Client: The target is a TonB family protein from Alteromonadales: MKHLALILLGFALVGCKSTPEKFLSTSAVKIEQAELSKYWLQKDDEFSFEISTRKTPTKNGTVFLNYLIDSNGEIFDAKIMNSTPNHSWDKFALKALENTKYINAESNPNKTPVIVTTKIDFEAK

The starting nanobody, numbered sequentially along its chain, is: QVQLVESGGGLVQAEGSLRLSCLVSGDYVFANFMGWYRQAPGKQREFVARIGQFGGIKYADSVRGRFTISKDNSKKTLYLQMGSLQPEDTAVYYCRLTGSRVYWGQGTQVTVSS

Predicted starting complex, target first:
């Protein structure tokens, strides 16, 4: 009884209020998108990010995102740098980034945090 | 639905080159990953290369330095430039797209003769 109640309480507290804190093992390095895979890789998985097709913009779009990948592979300080057309895809780009997890590349064993601007392209129906 | 059609396979001599193409058609908004896998006779399908939605590229160790993955969004086409081909590269090559679900192409045969 007591051990079961403690476990349930622990899960509830973690599930409701867990927010990761930024962790930098060293000063973050500004990198170009082409170098991202030397430092951090999107985690391999079968997961897909779903976008509701009922409310997507009607023209193709491109969003440039600037963000920090910390030493745990968590994303912080995301901001839109450029977005065409007319910021129509911004919410979808931020949601795609929110659902992204990184793991350090073999060439980055010290888990160096990075700041990068990446491009994401969207294709309208 | 999404369809993937590979092309560019064929017979080539060792040390030769081929460029594979994967044309993507159908209803998708973006791809989480686009990539190439291969399956040799009697073996399991294995990873070759992929591009993530944020441009990160990963290669299998066996092809790093010899193969180059790229994409052209305006043509809805994923490419695999294969150089310094060896008989061990002989396989059916499959295009893969991960979006709302995982999609596979039919595959294109690559045969490298010695």

Consultant: All structures and binding changes here are predictions, not measurements.

Client: With S100N in the binder's CDR3, would the complex be more or less stable?

Consultant: About equally stable, by prediction. Serine and asparagine both just graze the target's S48, F49 and E50, so little seems to change. The starting design remains the reference.

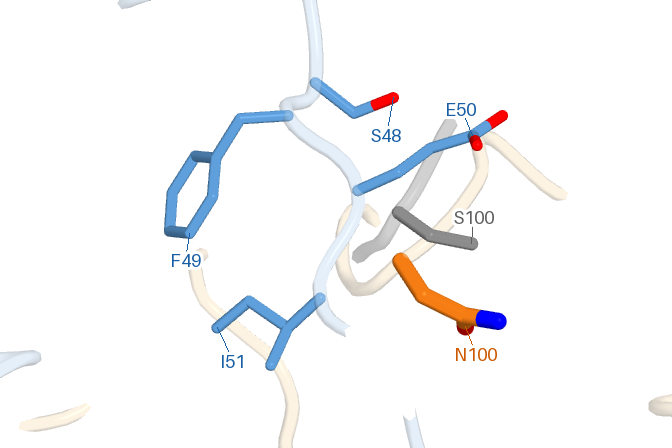
S100N beside target S48, F49 and E50, with the old side chain gray, the new one orange and target residues blue. In every panel, a dashed line is a polar contact in that particular model; a bond that most other predictions lack is treated as absent in the text.

Client: Does G52S in CDR2 compromise binding?

Consultant: No, it is predicted to match the reference, which stays. The glycine lightly touches target Q42, but the variant has no reliable pose, so the serine's role is uncertain.

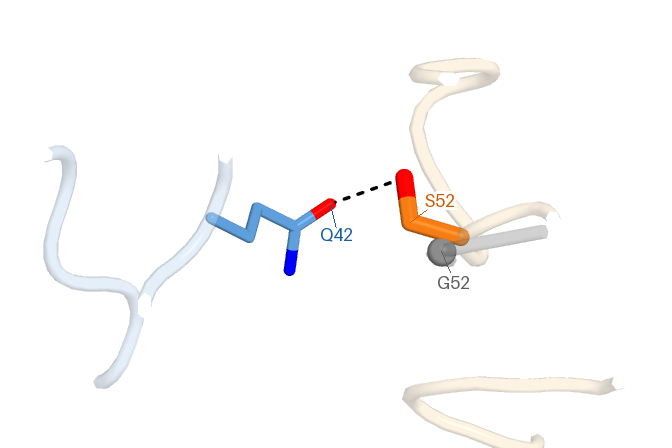
G52S near target Q42.

Client: How does F54Y, also in CDR2, look for binding?

Consultant: Poor; predicted binding deteriorates. Binder F54 nestles against the target's A96, L97, T100, T118 and I120, and its backbone hydrogen-bonds to Q33. Tyrosine's hydroxyl may be hard to accommodate in this largely nonpolar patch, though the variant cannot be placed with confidence.

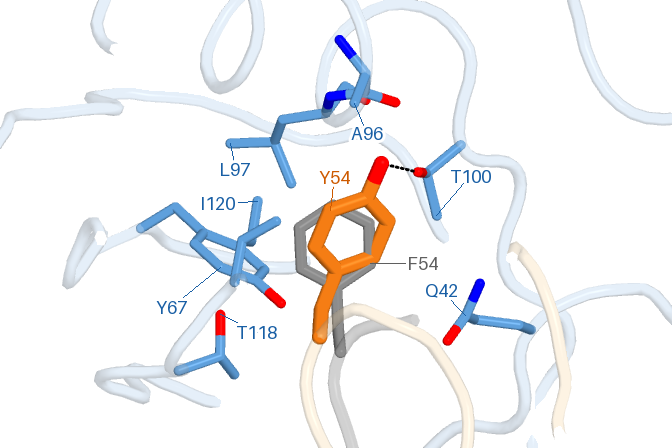
F54Y among target A96, L97, T100, T118 and I120.

Client: Does R101K in CDR3 make the binder stick better?

Consultant: No, predicted binding stays roughly where it is. Arginine only brushes target S48, and lysine keeps the charge without any consistent contact, so there is probably little to lose.

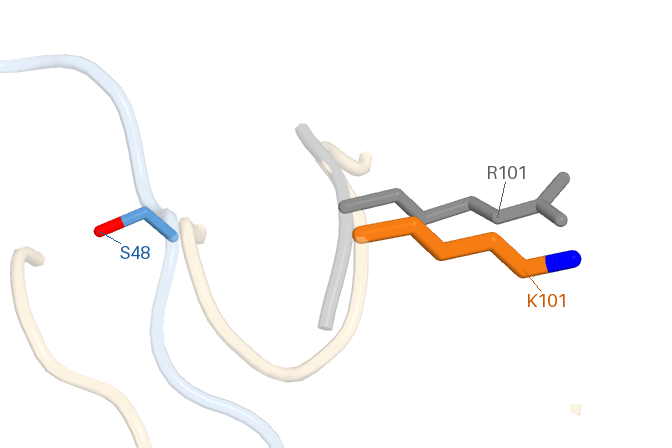
R101K near target S48.

Client: Would S100H make the complex more or less stable?

Consultant: Neither, in the prediction. Histidine skims the target's S48 and F49 and loses serine's faint touch on E50. As with asparagine, a larger side chain finds no evident grip, and the reference is unchanged.

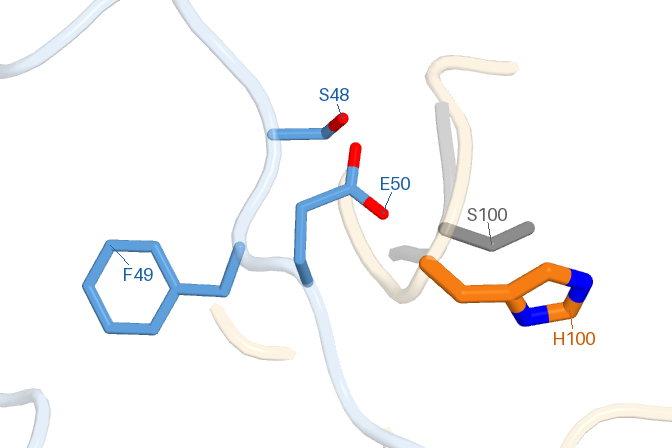
S100H beside target S48, F49 and E50.

Client: Does K58E in CDR2 compromise binding?

Consultant: No, it is a predicted improvement and becomes the reference. Lysine hardly reaches target L41, whereas glutamate rests against it. Binder N32 gains a hydrogen bond to target Q42, while binder R50 loses one to that residue's backbone. Leucine is uncharged, so better local fit may matter more than the charge reversal itself.

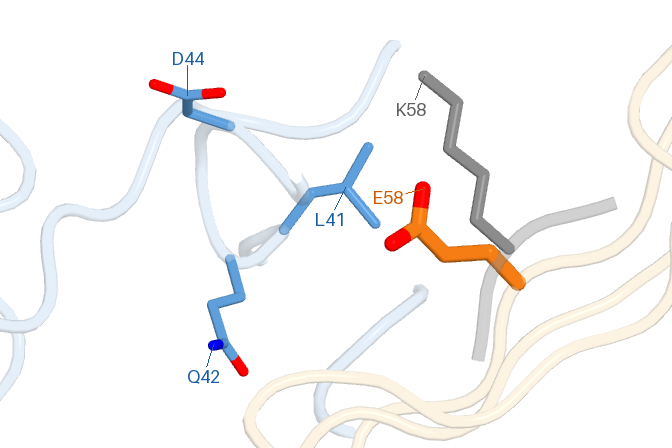
K58E with target L41, Q42 and D44.

Client: How do G55D in CDR2 and G99A in CDR3 look together?

Consultant: Unremarkable, with predicted binding unchanged, so neither is kept. Glycine 55 grazes target Q33, while aspartate lies against Q42 and hydrogen-bonds to its backbone. Position 99 stays marginal near target S48. Binder K71 gains a salt bridge to target D121, but binder F54 loses its contacts with Q33 and T118. Gains and losses may cancel.

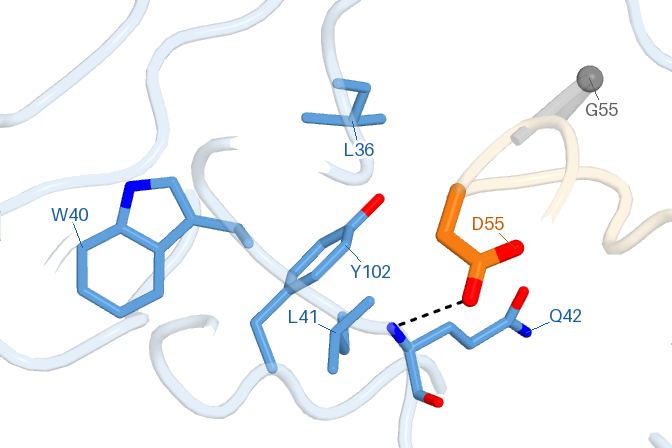
G55D near target L41, Q42 and Y102, with the old binder laid onto the new pose.

Client: Do V29N in CDR1 and F54H make the binder stick better?

Consultant: No, predicted binding is far worse, with no dependable pose. In the reference, binder V29 sits against target W89 and K125 and pairs backbones with E123, while binder F54 fills its nonpolar patch. Making both more polar plausibly weakens two hydrophobic anchors, but their shares cannot be separated.

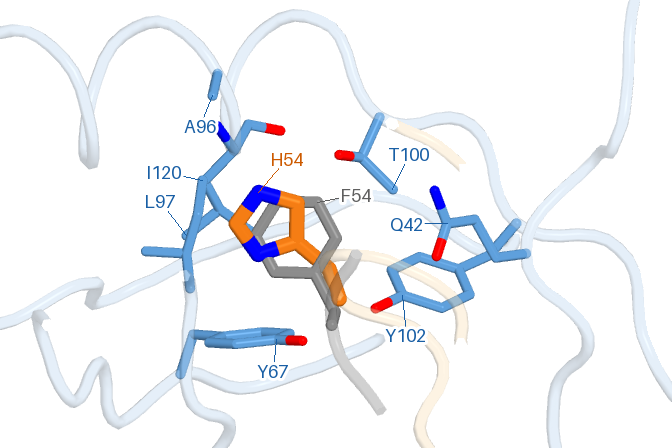
F54H among target A96, L97, T100 and I120.

Client: With R50E and F54Y in CDR2, would the complex be more or less stable?

Consultant: Much less stable, by prediction, and the pose is unresolved. F54Y is already unfavorable alone in the starting design. Binder R50 only grazes target Q42 in this reference, so its contacts do not explain any added cost of reversing its charge.

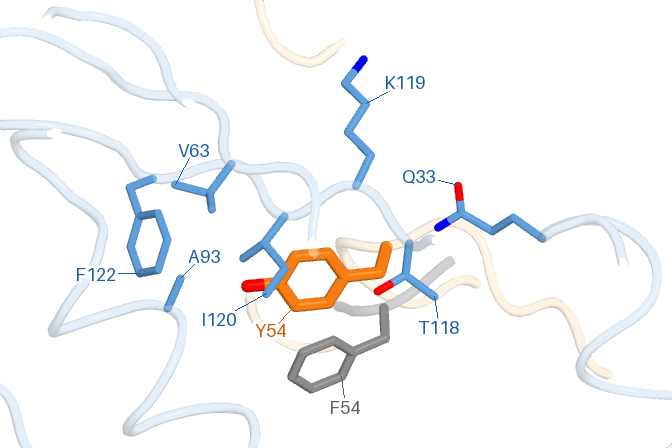
F54Y near target T118, I120 and F122, with the variant laid onto the earlier design's pose.

Client: Does G52A compromise binding?

Consultant: No, predicted binding improves, and this variant is the new reference. Alanine settles against target Q42, which glycine scarcely touches. Binder F54 also engages Q42, giving up Q33 and T118, and binder F30 gains contact with target I120. A methyl group may fill a small gap or steady the loop. Serine brings no such gain in the starting design, so added size alone may not suffice.

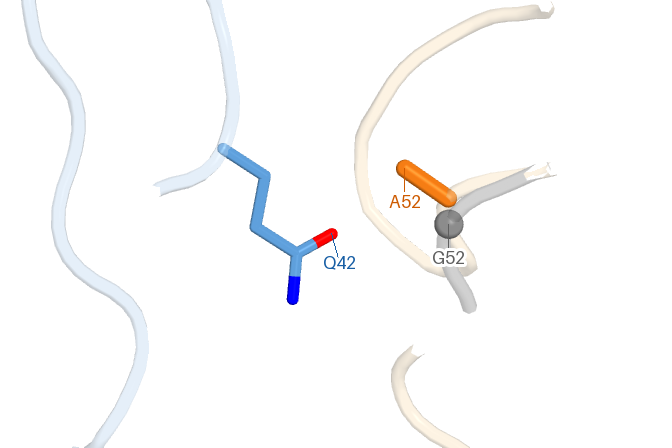
G52A against target Q42.

Client: How do V29F in CDR1 and Q53K in CDR2 look for binding?

Consultant: Promising: predicted binding improves, and both join the reference. Phenylalanine keeps valine's contacts with target I51, W89 and E123 and also reaches T56. Glutamine 53 lies against target I120 and hydrogen-bonds to the D121 backbone. Lysine trades that bond for a salt bridge to E46 and hydrogen bonds to T100, the A96 backbone and, through its own backbone, Q42. Its long chain still covers I120. Both edits look chemically well matched, but neither can be credited alone.

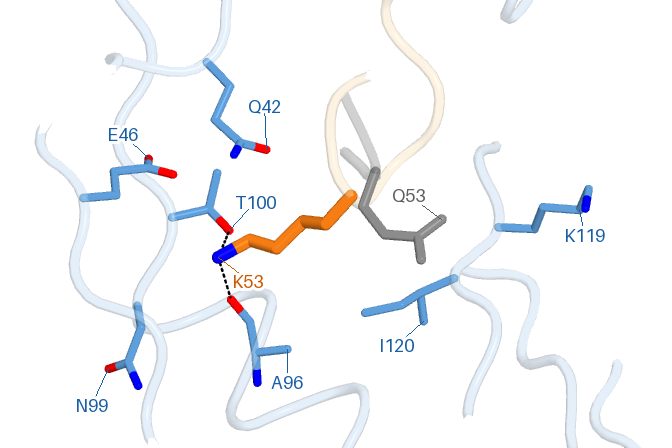
Q53K among target Q42, E46, A96, T100 and I120.

Client: Do G99S and S100G in CDR3 make the binder stick better?

Consultant: No, they make predicted binding much worse. Position 99 still just brushes target S48. Binder S100 hydrogen-bonds to target E50 in this reference, and glycine replaces that with a backbone bond to S48. Binder N32 and K53 also lose backbone bonds to target Q42. Moving the flexible glycine may reshape the loop and disturb its neighbors.

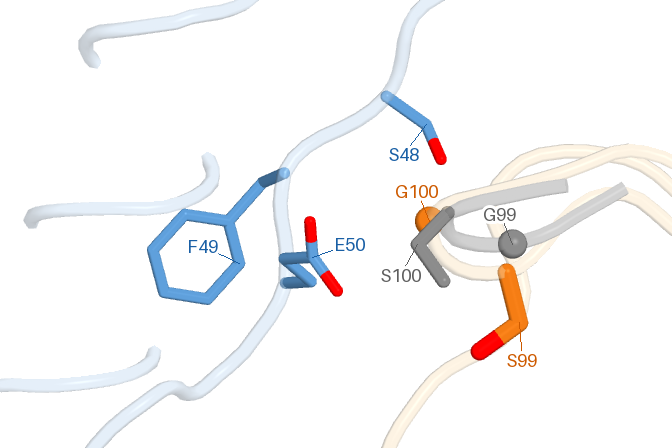
G99S and S100G beside target S48, F49 and E50.

Client: With K53H and I57H in CDR2, would the complex be more or less stable?

Consultant: Far less stable, as modelled. Histidine 53 keeps the backbone bond to target Q42 and contact with I120, but loses lysine's links to E46, A96 and T100. Position 57 keeps its backbone bond to target S37. That points toward the shorter, mostly neutral histidine at 53, although I57H may contribute.

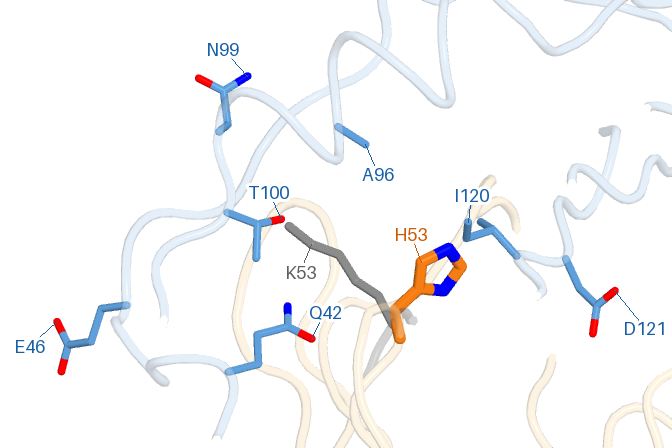
K53H among target Q42, E46, A96, T100 and I120.

Client: Do F30H in CDR1 and I57V compromise binding?

Consultant: Yes, severely, according to the prediction. Binder F30 presses against target S48, A96, I120 and F122, whereas histidine contacts only I51. Valine 57 loses the backbone bond to target S37, and binder F29 loses its pairing with E123. A polar ring probably suits F30's hydrophobic site poorly, but neither edit is isolated.

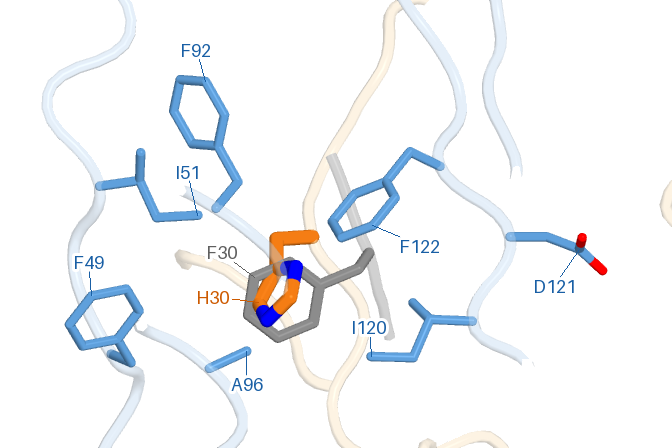
F30H near target I51, A96, I120 and F122.

Client: How does E58T look for binding?

Consultant: Very poor; predicted binding falls sharply. Glutamate lies against target L41, which threonine hardly touches. The shorter, branched side chain may fit less well, or the lost charge may matter. This one contact does not fully explain so large a drop.

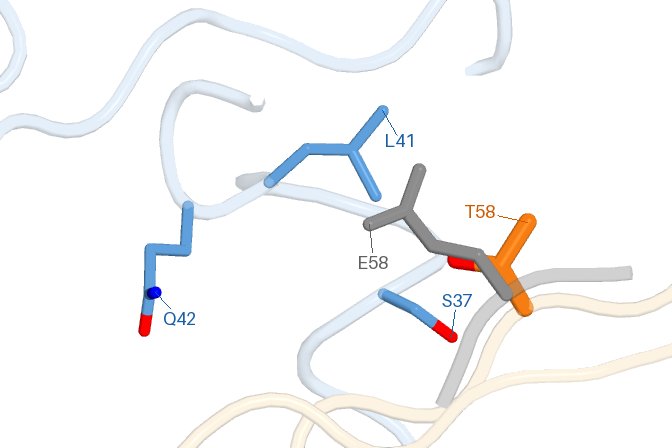
E58T near target S37, L41 and Q42.

Client: Do Y28E and F33R in CDR1 make the binder stick better?

Consultant: No, predicted binding is much worse, and no trustworthy pose emerges. Binder Y28 leans on target E123, and binder F33 covers Q42, K43 and D44. The edits remove two broad rings and could put like charges near E123 and K43, though that is conjecture.

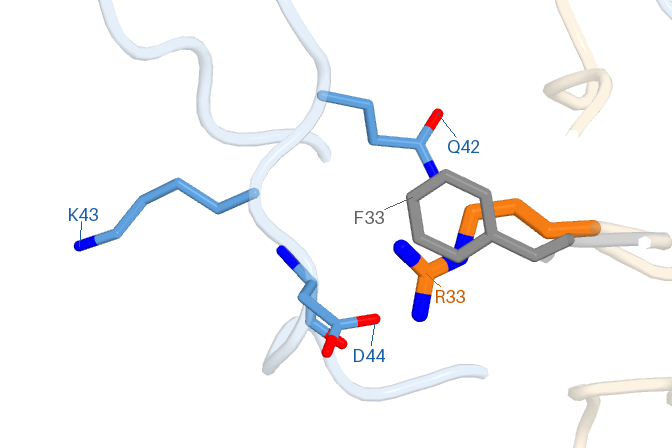
F33R near target Q42, K43 and D44, with the variant laid onto the earlier design's pose.

Client: With F33N and E58D, would the complex be more or less stable?

Consultant: Much less stable, by prediction. Asparagine only skims target Q42 and D44, where phenylalanine makes firm contact, and binder K53 loses its salt bridge to E46. Aspartate 58 still rests on target L41. Losing the ring is the likelier cause, but shortening residue 58 could also matter.

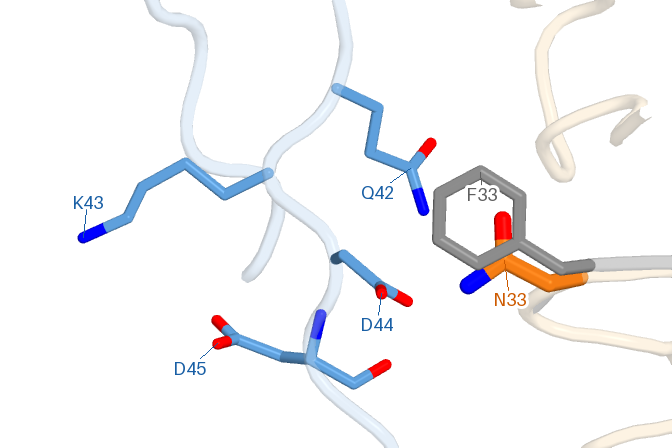
F33N beside target Q42, K43 and D44.

Client: Which design is best overall?

Consultant: The reference carrying V29F, G52A, Q53K and K58E. It is predicted to bind far better than the start, with a confidently modelled interface.

Its sequence is: QVQLVESGGGLVQAEGSLRLSCLVSGDYFFANFMGWYRQAPGKQREFVARIAKFGGIEYADSVRGRFTISKDNSKKTLYLQMGSLQPEDTAVYYCRLTGSRVYWGQGTQVTVSS

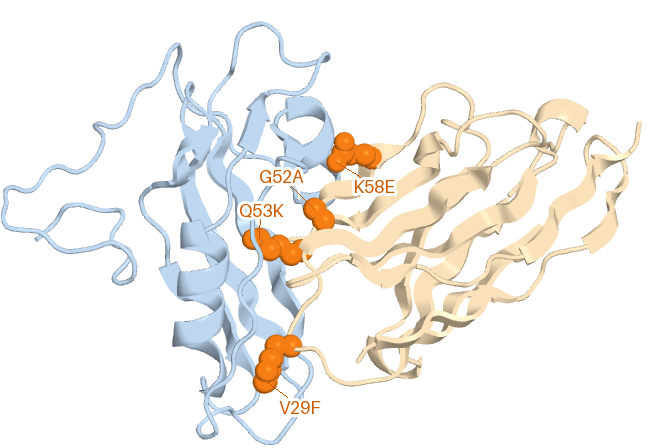
The whole final complex, with the target pale blue, the binder pale orange and side chains that differ from the start as orange spheres.

Client: What does this target want from a binder?

Consultant: The predictions favor an interface carried mainly by CDR1 and CDR2, with phenylalanines on the target's nonpolar surfaces: binder F29 at I51 and W89, F30 at A96, I120 and F122, and F54 at L65, L97 and I120. Binder F33 adds a ring over target Q42 to D44.

Around these, they favor a small alanine at binder 52 against target Q42, a long positive side chain at 53 reaching E46, and glutamate at 58 beside L41. Binder R50 and K71 form salt bridges with target D44 and D121, and binder S100 hydrogen-bonds to E50.

They argue against tyrosine at binder 54, threonine at 58 and swapping G99 and S100. Polar replacements for the phenylalanines and histidine at 53 also look unfavorable, though that evidence comes from paired edits. The substitutions tried singly at binder 100 and 101 offer no predicted gain.